# Reviewing a minibinder against a PEP-CTERM protein

A proline sits in a loop at one end of this site, just before a leucine-rich stretch of strand that runs on toward polar and charged side chains. The target is a PEP-CTERM sorting domain-containing protein from Zoogloeaceae, and the binder is a 78-residue minibinder.

Target sequence: MHSPPLTILAISFAIAAPSAWALPTVELTSTASGGYSYTQGPKSSQLDMTESDTLGDLVSVAADKNGYGFEARAKLDNTALSAFAGTTYPTTSGSIGTANALATASLTDFITFSGGSGMGTASLTALLTGTLTGTSVGNAGYDLNIALYDVTDVNGSYSLSNPLLLAADTRSISGRQLVTVDDSFQSSFDFEYGKTYGIIASFSVNATNGGIADFSNTTSFAMAAAPSVSLHSIAGINYGIAAAVPEPESYAMLLAGLGLMGLIAHRRR

Starting binder: MIKLIKEYEVKNLTKEEFIKEAKKLFGKLLKKYKIDDVFYNPIQNVAFARVGDIRYVAMYAKDENGKPKIFIYEYEAN

Predicted starting complex, target first:
Amino acid sequence: MHSPPLTILAISFAIAAPSAWALPTVELTSTASGGYSYTQGPKSSQLDMTESDTLGDLVSVAADKNGYGFEARAKLDNTALSAFAGTTYPTTSGSIGTANALATASLTDFITFSGGSGMGTASLTALLTGTLTGTSVGNAGYDLNIALYDVTDVNGSYSLSNPLLLAADTRSISGRQLVTVDDSFQSSFDFEYGKTYGIIASFSVNATNGGIADFSNTTSFAMAAAPSVSLHSIAGINYGIAAAVPEPESYAMLLAGLGLMGLIAHRRR
Amino acid sequence: MIKLIKEYEVKNLTKEEFIKEAKKLFGKLLKKYKIDDVFYNPIQNVAFARVGDIRYVAMYAKDENGKPKIFIYEYEAN
Repeated sequence: MHSPPLTILAISFAIAAPSAWALPTVELTSTASGGYSYTQGPKSSQLDMTESDTLGDLVSVAADKNGYGFEARAKLDNTALSAFAGTTYPTTSGSIGTANALATASLTDFITFSGGSGMGTASLTALLTGTLTGTSVGNAGYDLNIALYDVTDVNGSYSLSNPLLLAADTRSISGRQLVTVDDSFQSSFDFEYGKTYGIIASFSVNATNGGIADFSNTTSFAMAAAPSVSLHSIAGINYGIAAAVPEPESYAMLLAGLGLMGLIAHRRR
Repeated sequence: MIKLIKEYEVKNLTKEEFIKEAKKLFGKLLKKYKIDDVFYNPIQNVAFARVGDIRYVAMYAKDENGKPKIFIYEYEAN
């Protein structure tokens, strides 16, 4: 386990922070959970499992007993939000019970656009690709939400406000059916150069009693802007816009370094 | 395309109070459909209503002054 972005973030904020702000808290999360509970004659059984990761690495839980089964998987890889929730349910009578699964991938990050002044424009495209399977006694569904926020400093604390919704969808099915989901969402938004925004993206899938929600082939999103636009992500997430080099009051240090390299190259000629 | 269509200043709401308010607001917007259930996302305090090709989203969040609000969005899905 290693955290090279934290070292970079600490250096960047120490150089660029003229006031005593609380540092923004990024969050990368993958979570998988599931369980079953049943009674059959004198037998009963119950199991609940949860796994989470705070870097968005793959998490997975699975178990089955007496036909009640669950499997859940989640992963966050930059802006790819993979999730799977699958369940089984016994085909024979003689028991009463449930099985469920839930998988979530989410991020909270802080981004700043550079490469210009005043206002610019960007777009976000989200691709939602997967399947939902229902049963006579079970459901499957998903929810997707991606929003950009103003970052407000209230007495030394950051909060997120004035959401600008960039992508959203939800669906739930039941009954014996298979639904293929192959949707896209596109939005455009204005941004102010040099202003830090919060972004939250979340994708969850759920299933019960033989239902399956399979988005393992990845729900994803990306941003696009004019080629001159750069983006700095505190979490180091690649949104599809070229990464920015921090240049606040330390720009003179960067220029001095480049000038020194130029002087060295010139002296060796 | 997603469009912010309304903002409402509210008191601080519990999860249950927010869901109830969202159902009421969606019922007014959808007119010919009863809203029996609302999908809720706890990560962002979001409630959805999906009927046909037009969707509504209610987000419970603060404005720039820290005042709690409900933001209502409309979108189309494929």

Every structure and effect described here comes from prediction, not measurement. Each variant is built on the baseline, the best design up to that point, and compared with it.

## I43M+N78L

Binder Ile43 rests on target Ser202, while the terminal Asn78 touches target Asp183 and hydrogen-bonds to the Ser184 backbone. The pair is likely a setback. Met43 keeps its contact, but Leu78 only leans on Ser184, and binder Tyr75 loses target Asp169. The lost hydrogen bonds may explain the decline.

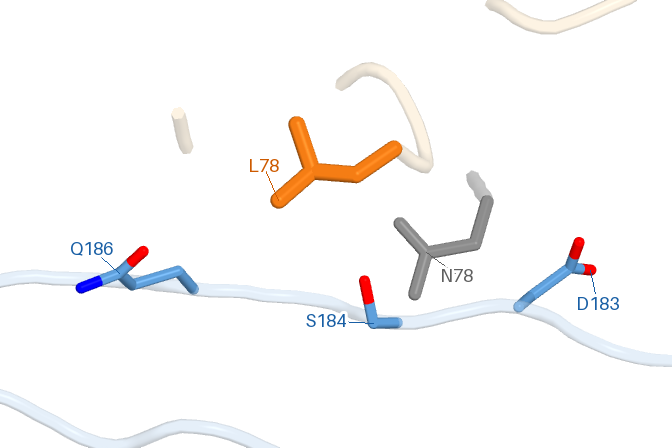
N78L beside target Asp183, Ser184 and Gln186, with the old side chain gray, the new one orange and target residues blue. Only one of the repeated predictions is pictured each time, with dashes for its possible hydrogen bonds; some don't hold up in repeat predictions, and the text doesn't count them.

## M59K

Binder Met59 lies against target Pro163 and Leu165. Under M59K, predicted affinity falls sharply. No reliable pose emerges, plausibly because a charged amine is costly to bury against these nonpolar residues.

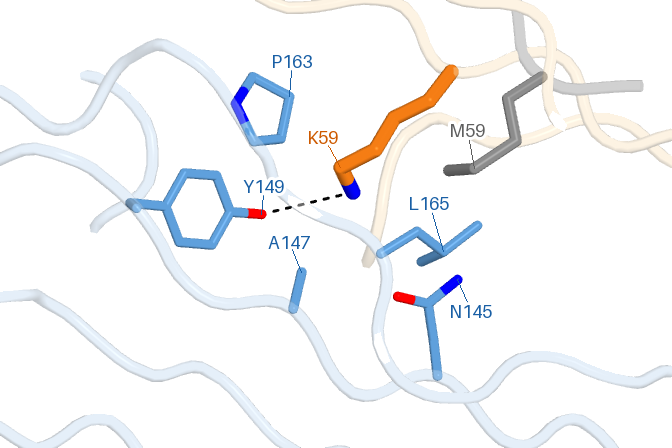
M59K with target Tyr149, Pro163 and Leu165.

## Q44N

Binder Gln44 hydrogen-bonds to target Asn145, Tyr149, Ser202 and the Ile200 backbone. Following Q44N, the binder is expected to hold the target more tightly. Asn44 keeps these bonds except the one to Ser202, and binder Met59 shifts from target Leu165 toward Tyr149. The shorter amide may reach its partners with less flexibility to surrender. Q44N enters the baseline.

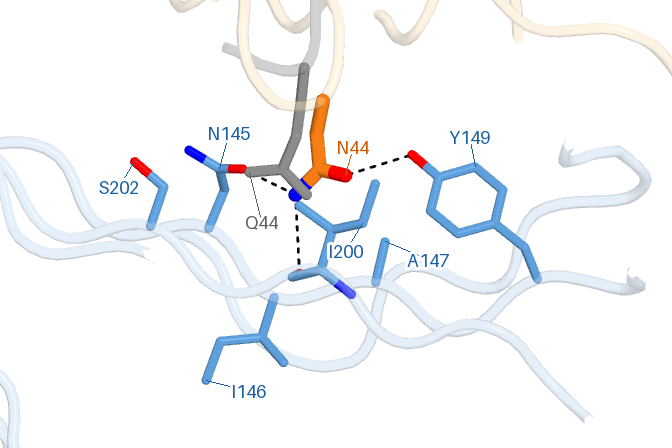
Q44N with target Asn145, Tyr149, Ile200 and Ser202.

## N12E+N41D

Binder Asn12 has no consistent contact, whereas Asn41 hydrogen-bonds to target Asp143 and Ser202. This variant is likely a large setback. Glu12 stays clear of the target, but Asp41 loses those bonds and puts a negative charge beside Asp143. Repulsion is the probable cause, though N41D is not tested alone.

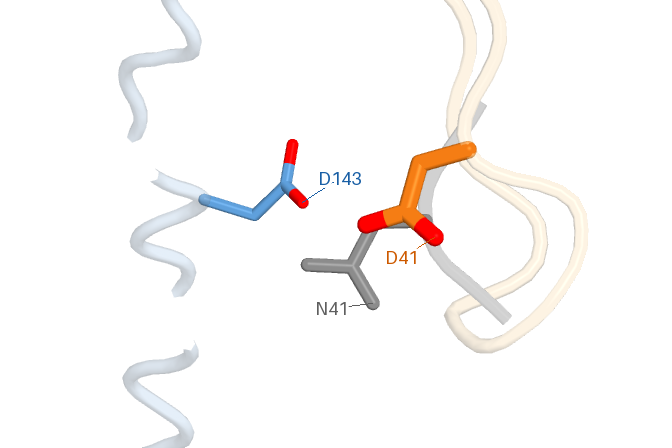
N41D near target Asp143, with the old binder laid onto the new pose.

## F48Q+F71W

Binder Phe48 covers target Ala168, Asp169 and Thr170, and Phe71 sits on target Pro163. With both substitutions, modelled affinity moves upward. Gln48 hydrogen-bonds to target Asp143 and the backbones of Leu144 and Asp169, while Trp71 spans Asn162 and Pro163. A donor among polar groups and a broader ring on the proline could each help. Both are carried forward.

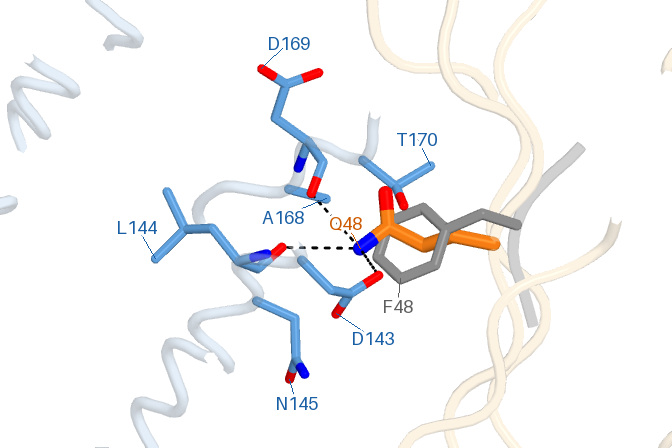
F48Q with target Asp143, Leu144, Asp169 and Thr170.

## Q48H+Y73F

Binder Gln48 bonds to target Asp143 and the nearby backbone, while Tyr73 touches target Leu165 and bonds to the Pro163 backbone. After this pair, tighter binding is predicted. His48 keeps the Asp143 bond and lays its ring across target Ala168, Asp169 and Thr170. Phe73 contacts both Leu164 and Leu165.

Binder Arg50 also trades its salt bridge with target Asp169 for hydrogen bonds to Thr170 and the Tyr142 backbone, moving away from the like-charged Arg171. Histidine seems to combine ring packing with hydrogen bonding, but the credit cannot be divided. Both substitutions join the baseline.

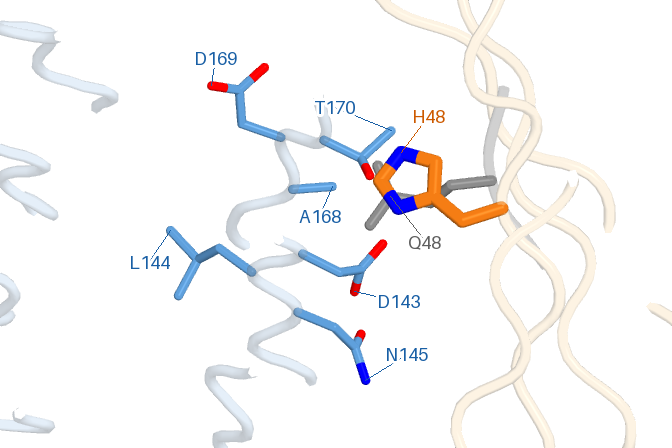
Q48H with target Asp143, Ala168, Asp169 and Thr170.

## Y75F

Binder Tyr75 lies over target Ala168 and Asp169. Removing its hydroxyl is likely a step backward. Phe75 touches Leu165 and Ala168 instead, and binder Arg50 returns to the salt bridge near target Arg171. The hydroxyl may hold the ring by the polar Asp169, even without a steady hydrogen bond in the baseline.

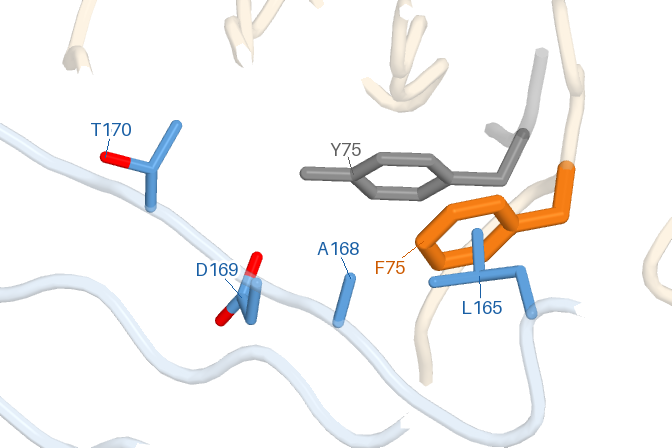
Y75F with target Leu165, Ala168 and Asp169.

## I2V+A61V

Binder Ile2 touches target Leu165 and Ala167, and Ala61 meets target Pro163. Under these substitutions, computed affinity drops steeply. The complex has no dependable pose, so contacts cannot explain the loss. Valine could be too short at position 2, too bulky at 61, or both.

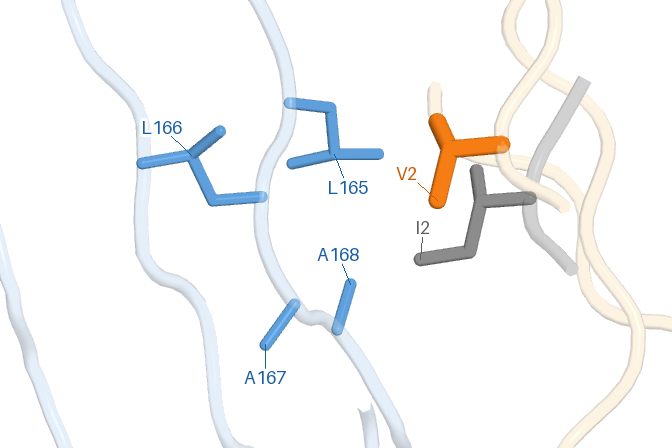
I2V with target Leu165, Leu166, Ala167 and Ala168.

## F39Y+H48R

Binder Phe39 rests on target Asp143 and Ser204, and His48 bonds to Asp143 while covering Ala168 through Thr170. Following this pair, the binder is expected to bind far less tightly. Arg48 forms a salt bridge with Asp143 but leaves Ala168 and Asp169, and Tyr39 loses Ser204. The new charge pair apparently cannot make up for the poorer fit.

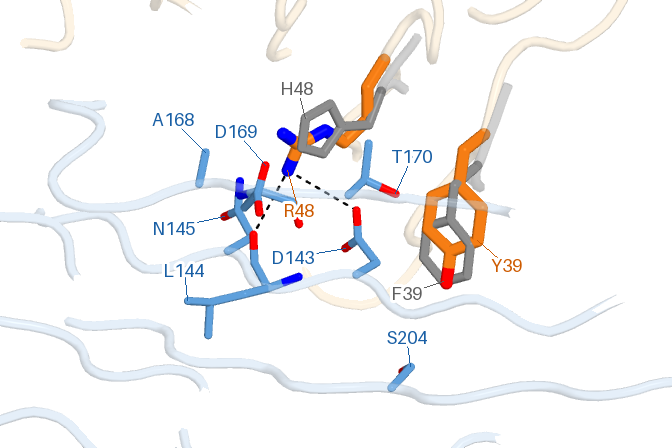
H48R and F39Y with target Asp143, Ala168, Asp169, Thr170 and Ser204.

## E64P+F73L

Binder Glu64 hydrogen-bonds to target Asn162, and Phe73 lies on target Leu164 and Leu165. The combination is likely a major setback. Pro64 touches Asn162 without bonding, Leu73 reaches only Leu165, and the pose shifts. A stiffened loop or the missing ring could each unseat the binder.

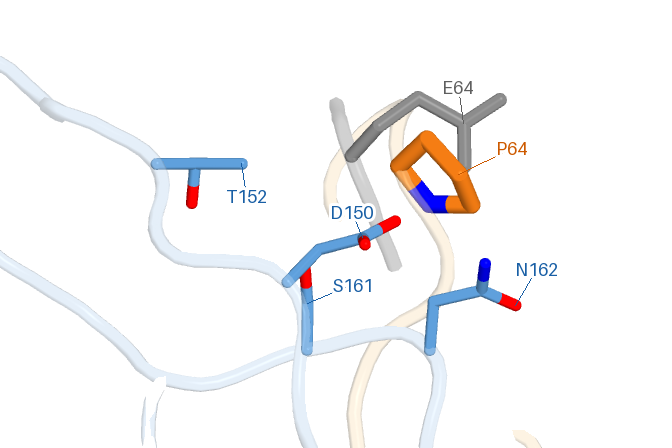
E64P with target Ser161 and Asn162.

## K62Y

Binder Lys62 pairs with target Asn162 through a backbone-to-backbone hydrogen bond. Under K62Y, predicted affinity is essentially unchanged. Tyr62 preserves the bond, which suggests that the main chain does the work here. The baseline keeps lysine.

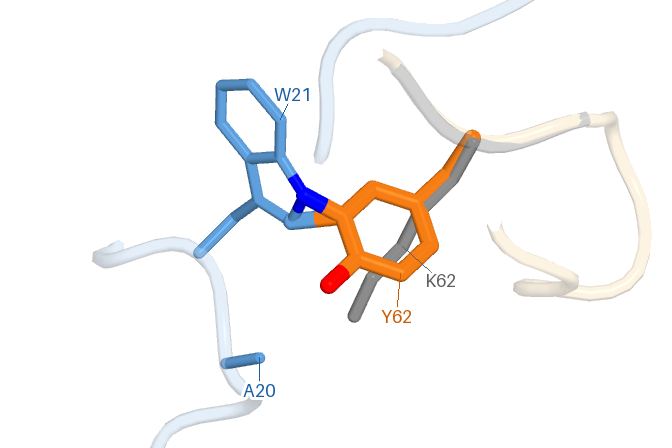
K62Y with target Ala20 and Trp21.

## M59W+K62S

Binder Met59 contacts target Pro163 and Leu165, and Lys62 supplies the backbone bond to target Asn162. With this pair, much weaker binding is predicted. Ser62 keeps that bond, and Trp59 adds contacts with target Asn145, Ala147 and Tyr149. However, binder Ile2, Val46 and Arg50 each lose contact with a target neighbor. Since position 62 tolerates tyrosine, the likelier culprit is the bulky indole wedging the surfaces apart.

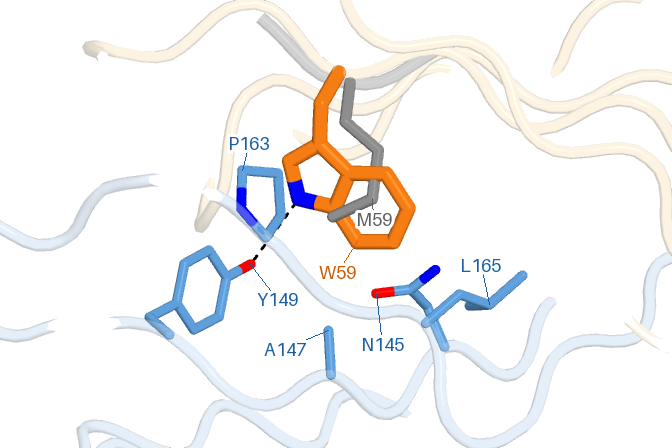
M59W with target Asn145, Ala147, Tyr149, Pro163 and Leu165.

## I2L

Binder Ile2 sits against target Leu165 and Ala167. Its isomer leucine is likely a change for the worse. Leu2 exchanges Ala167 for Leu166, and binder Arg50 slips back toward target Asp169 and Arg171. Side-chain shape appears to matter here beyond hydrophobicity.

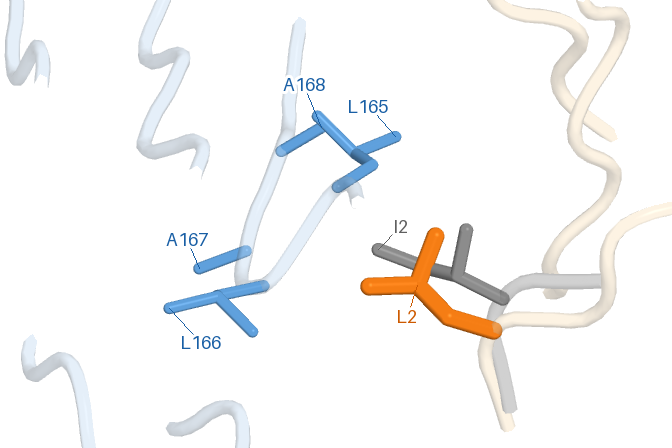
I2L with target Leu165, Leu166 and Ala167.

## H48Q+N78L

Binder His48 bonds to target Asp143 and covers Ala168 through Thr170, while Asn78 touches target Asp183. Under this pair, modelled affinity moves downward. Gln48 regains its bonds to the target backbone but leaves Ala168, Leu78 finds no steady partner, and binder Arg50 loses its bonds to target Tyr142 and Thr170. This fits a preference for histidine, although N78L also appears in an earlier setback and may contribute.

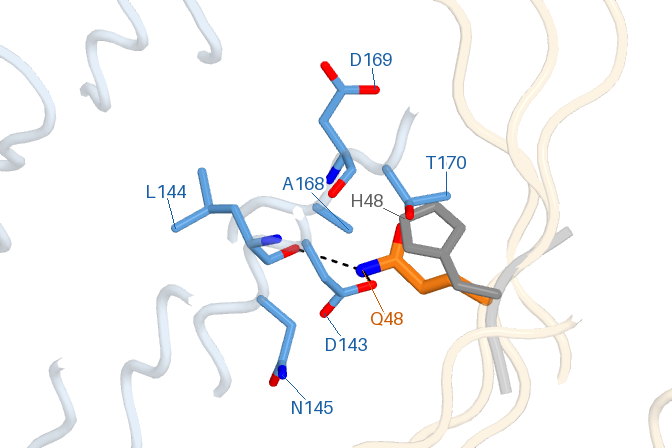
H48Q with target Asp143, Leu144, Ala168 and Asp169.

## D63G+F73M

Binder Asp63 only grazes target Ser161 and Asn162, while Phe73 contacts target Leu164 and Leu165. Following these substitutions, binding is expected to weaken greatly. Gly63 remains peripheral, and Met73 loses Leu164, as leucine does at this position. That points to a need for the ring, though glycine may also loosen the binder's strand.

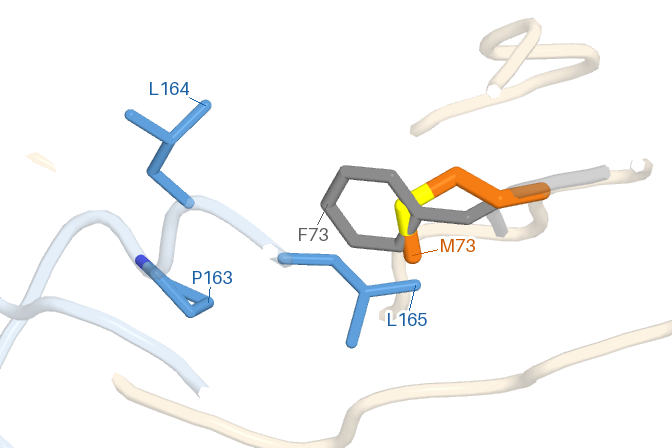
F73M with target Pro163, Leu164 and Leu165.

## N41Q+K62Q

Binder Asn41 hydrogen-bonds to target Ser202, and Lys62 makes its backbone bond to target Asn162. This variant is likely a setback. Both bonds survive, and Gln62 adds one to target Ser159, so the contacts do not explain the decline.

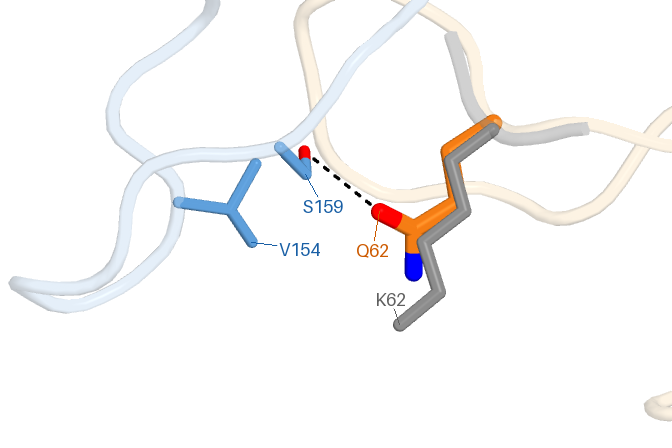
K62Q with target Val154 and Ser159.

## What the target wants

The best design carries Q44N+F48H+F71W+Y73F. It is predicted to bind far better than the starting binder, and its interface is modelled with confidence.

Final binder: MIKLIKEYEVKNLTKEEFIKEAKKLFGKLLKKYKIDDVFYNPINNVAHARVGDIRYVAMYAKDENGKPKIWIFEYEAN

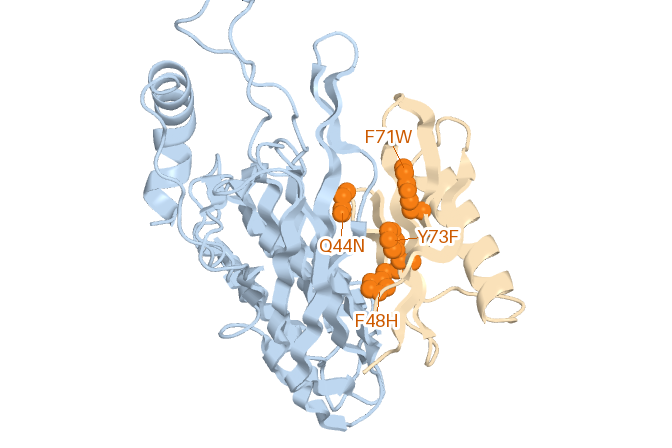
The final complex, with the target pale blue, the binder pale orange and the changed side chains as orange spheres.

Over target Pro163, Leu164 and Leu165, the predictions favor nonpolar side chains of the right size: binder Ile2, Val57, Met59 and Ala61, with aromatic rings at 71 and 73. Lysine at 59 and leucine at 2 each lower predicted affinity on their own. Tryptophan at 59, valine at 61 and nonaromatic residues at 73 also look risky, though each is tested only in a pair. Position 62 meets target Asn162 through its backbone and accepts tyrosine as readily as lysine.

On the polar side, the predictions favor compact, neutral hydrogen-bonding groups. Binder Asn44 engages target Asn145 and Tyr149, Asn41 bonds to Ser202, and His48 bonds to Asp143 while covering the neighboring strand. Binder Tyr75 is better with its hydroxyl, and Arg50 is best placed toward target Tyr142 and Thr170, an arrangement that several weaker variants lose.

Near target Asp143, variants with an acid at binder position 41 or an arginine at 48 both fare poorly. Added contacts and salt bridges do not reliably improve the predictions, which favor a close fit across both the nonpolar patch and its polar neighbors.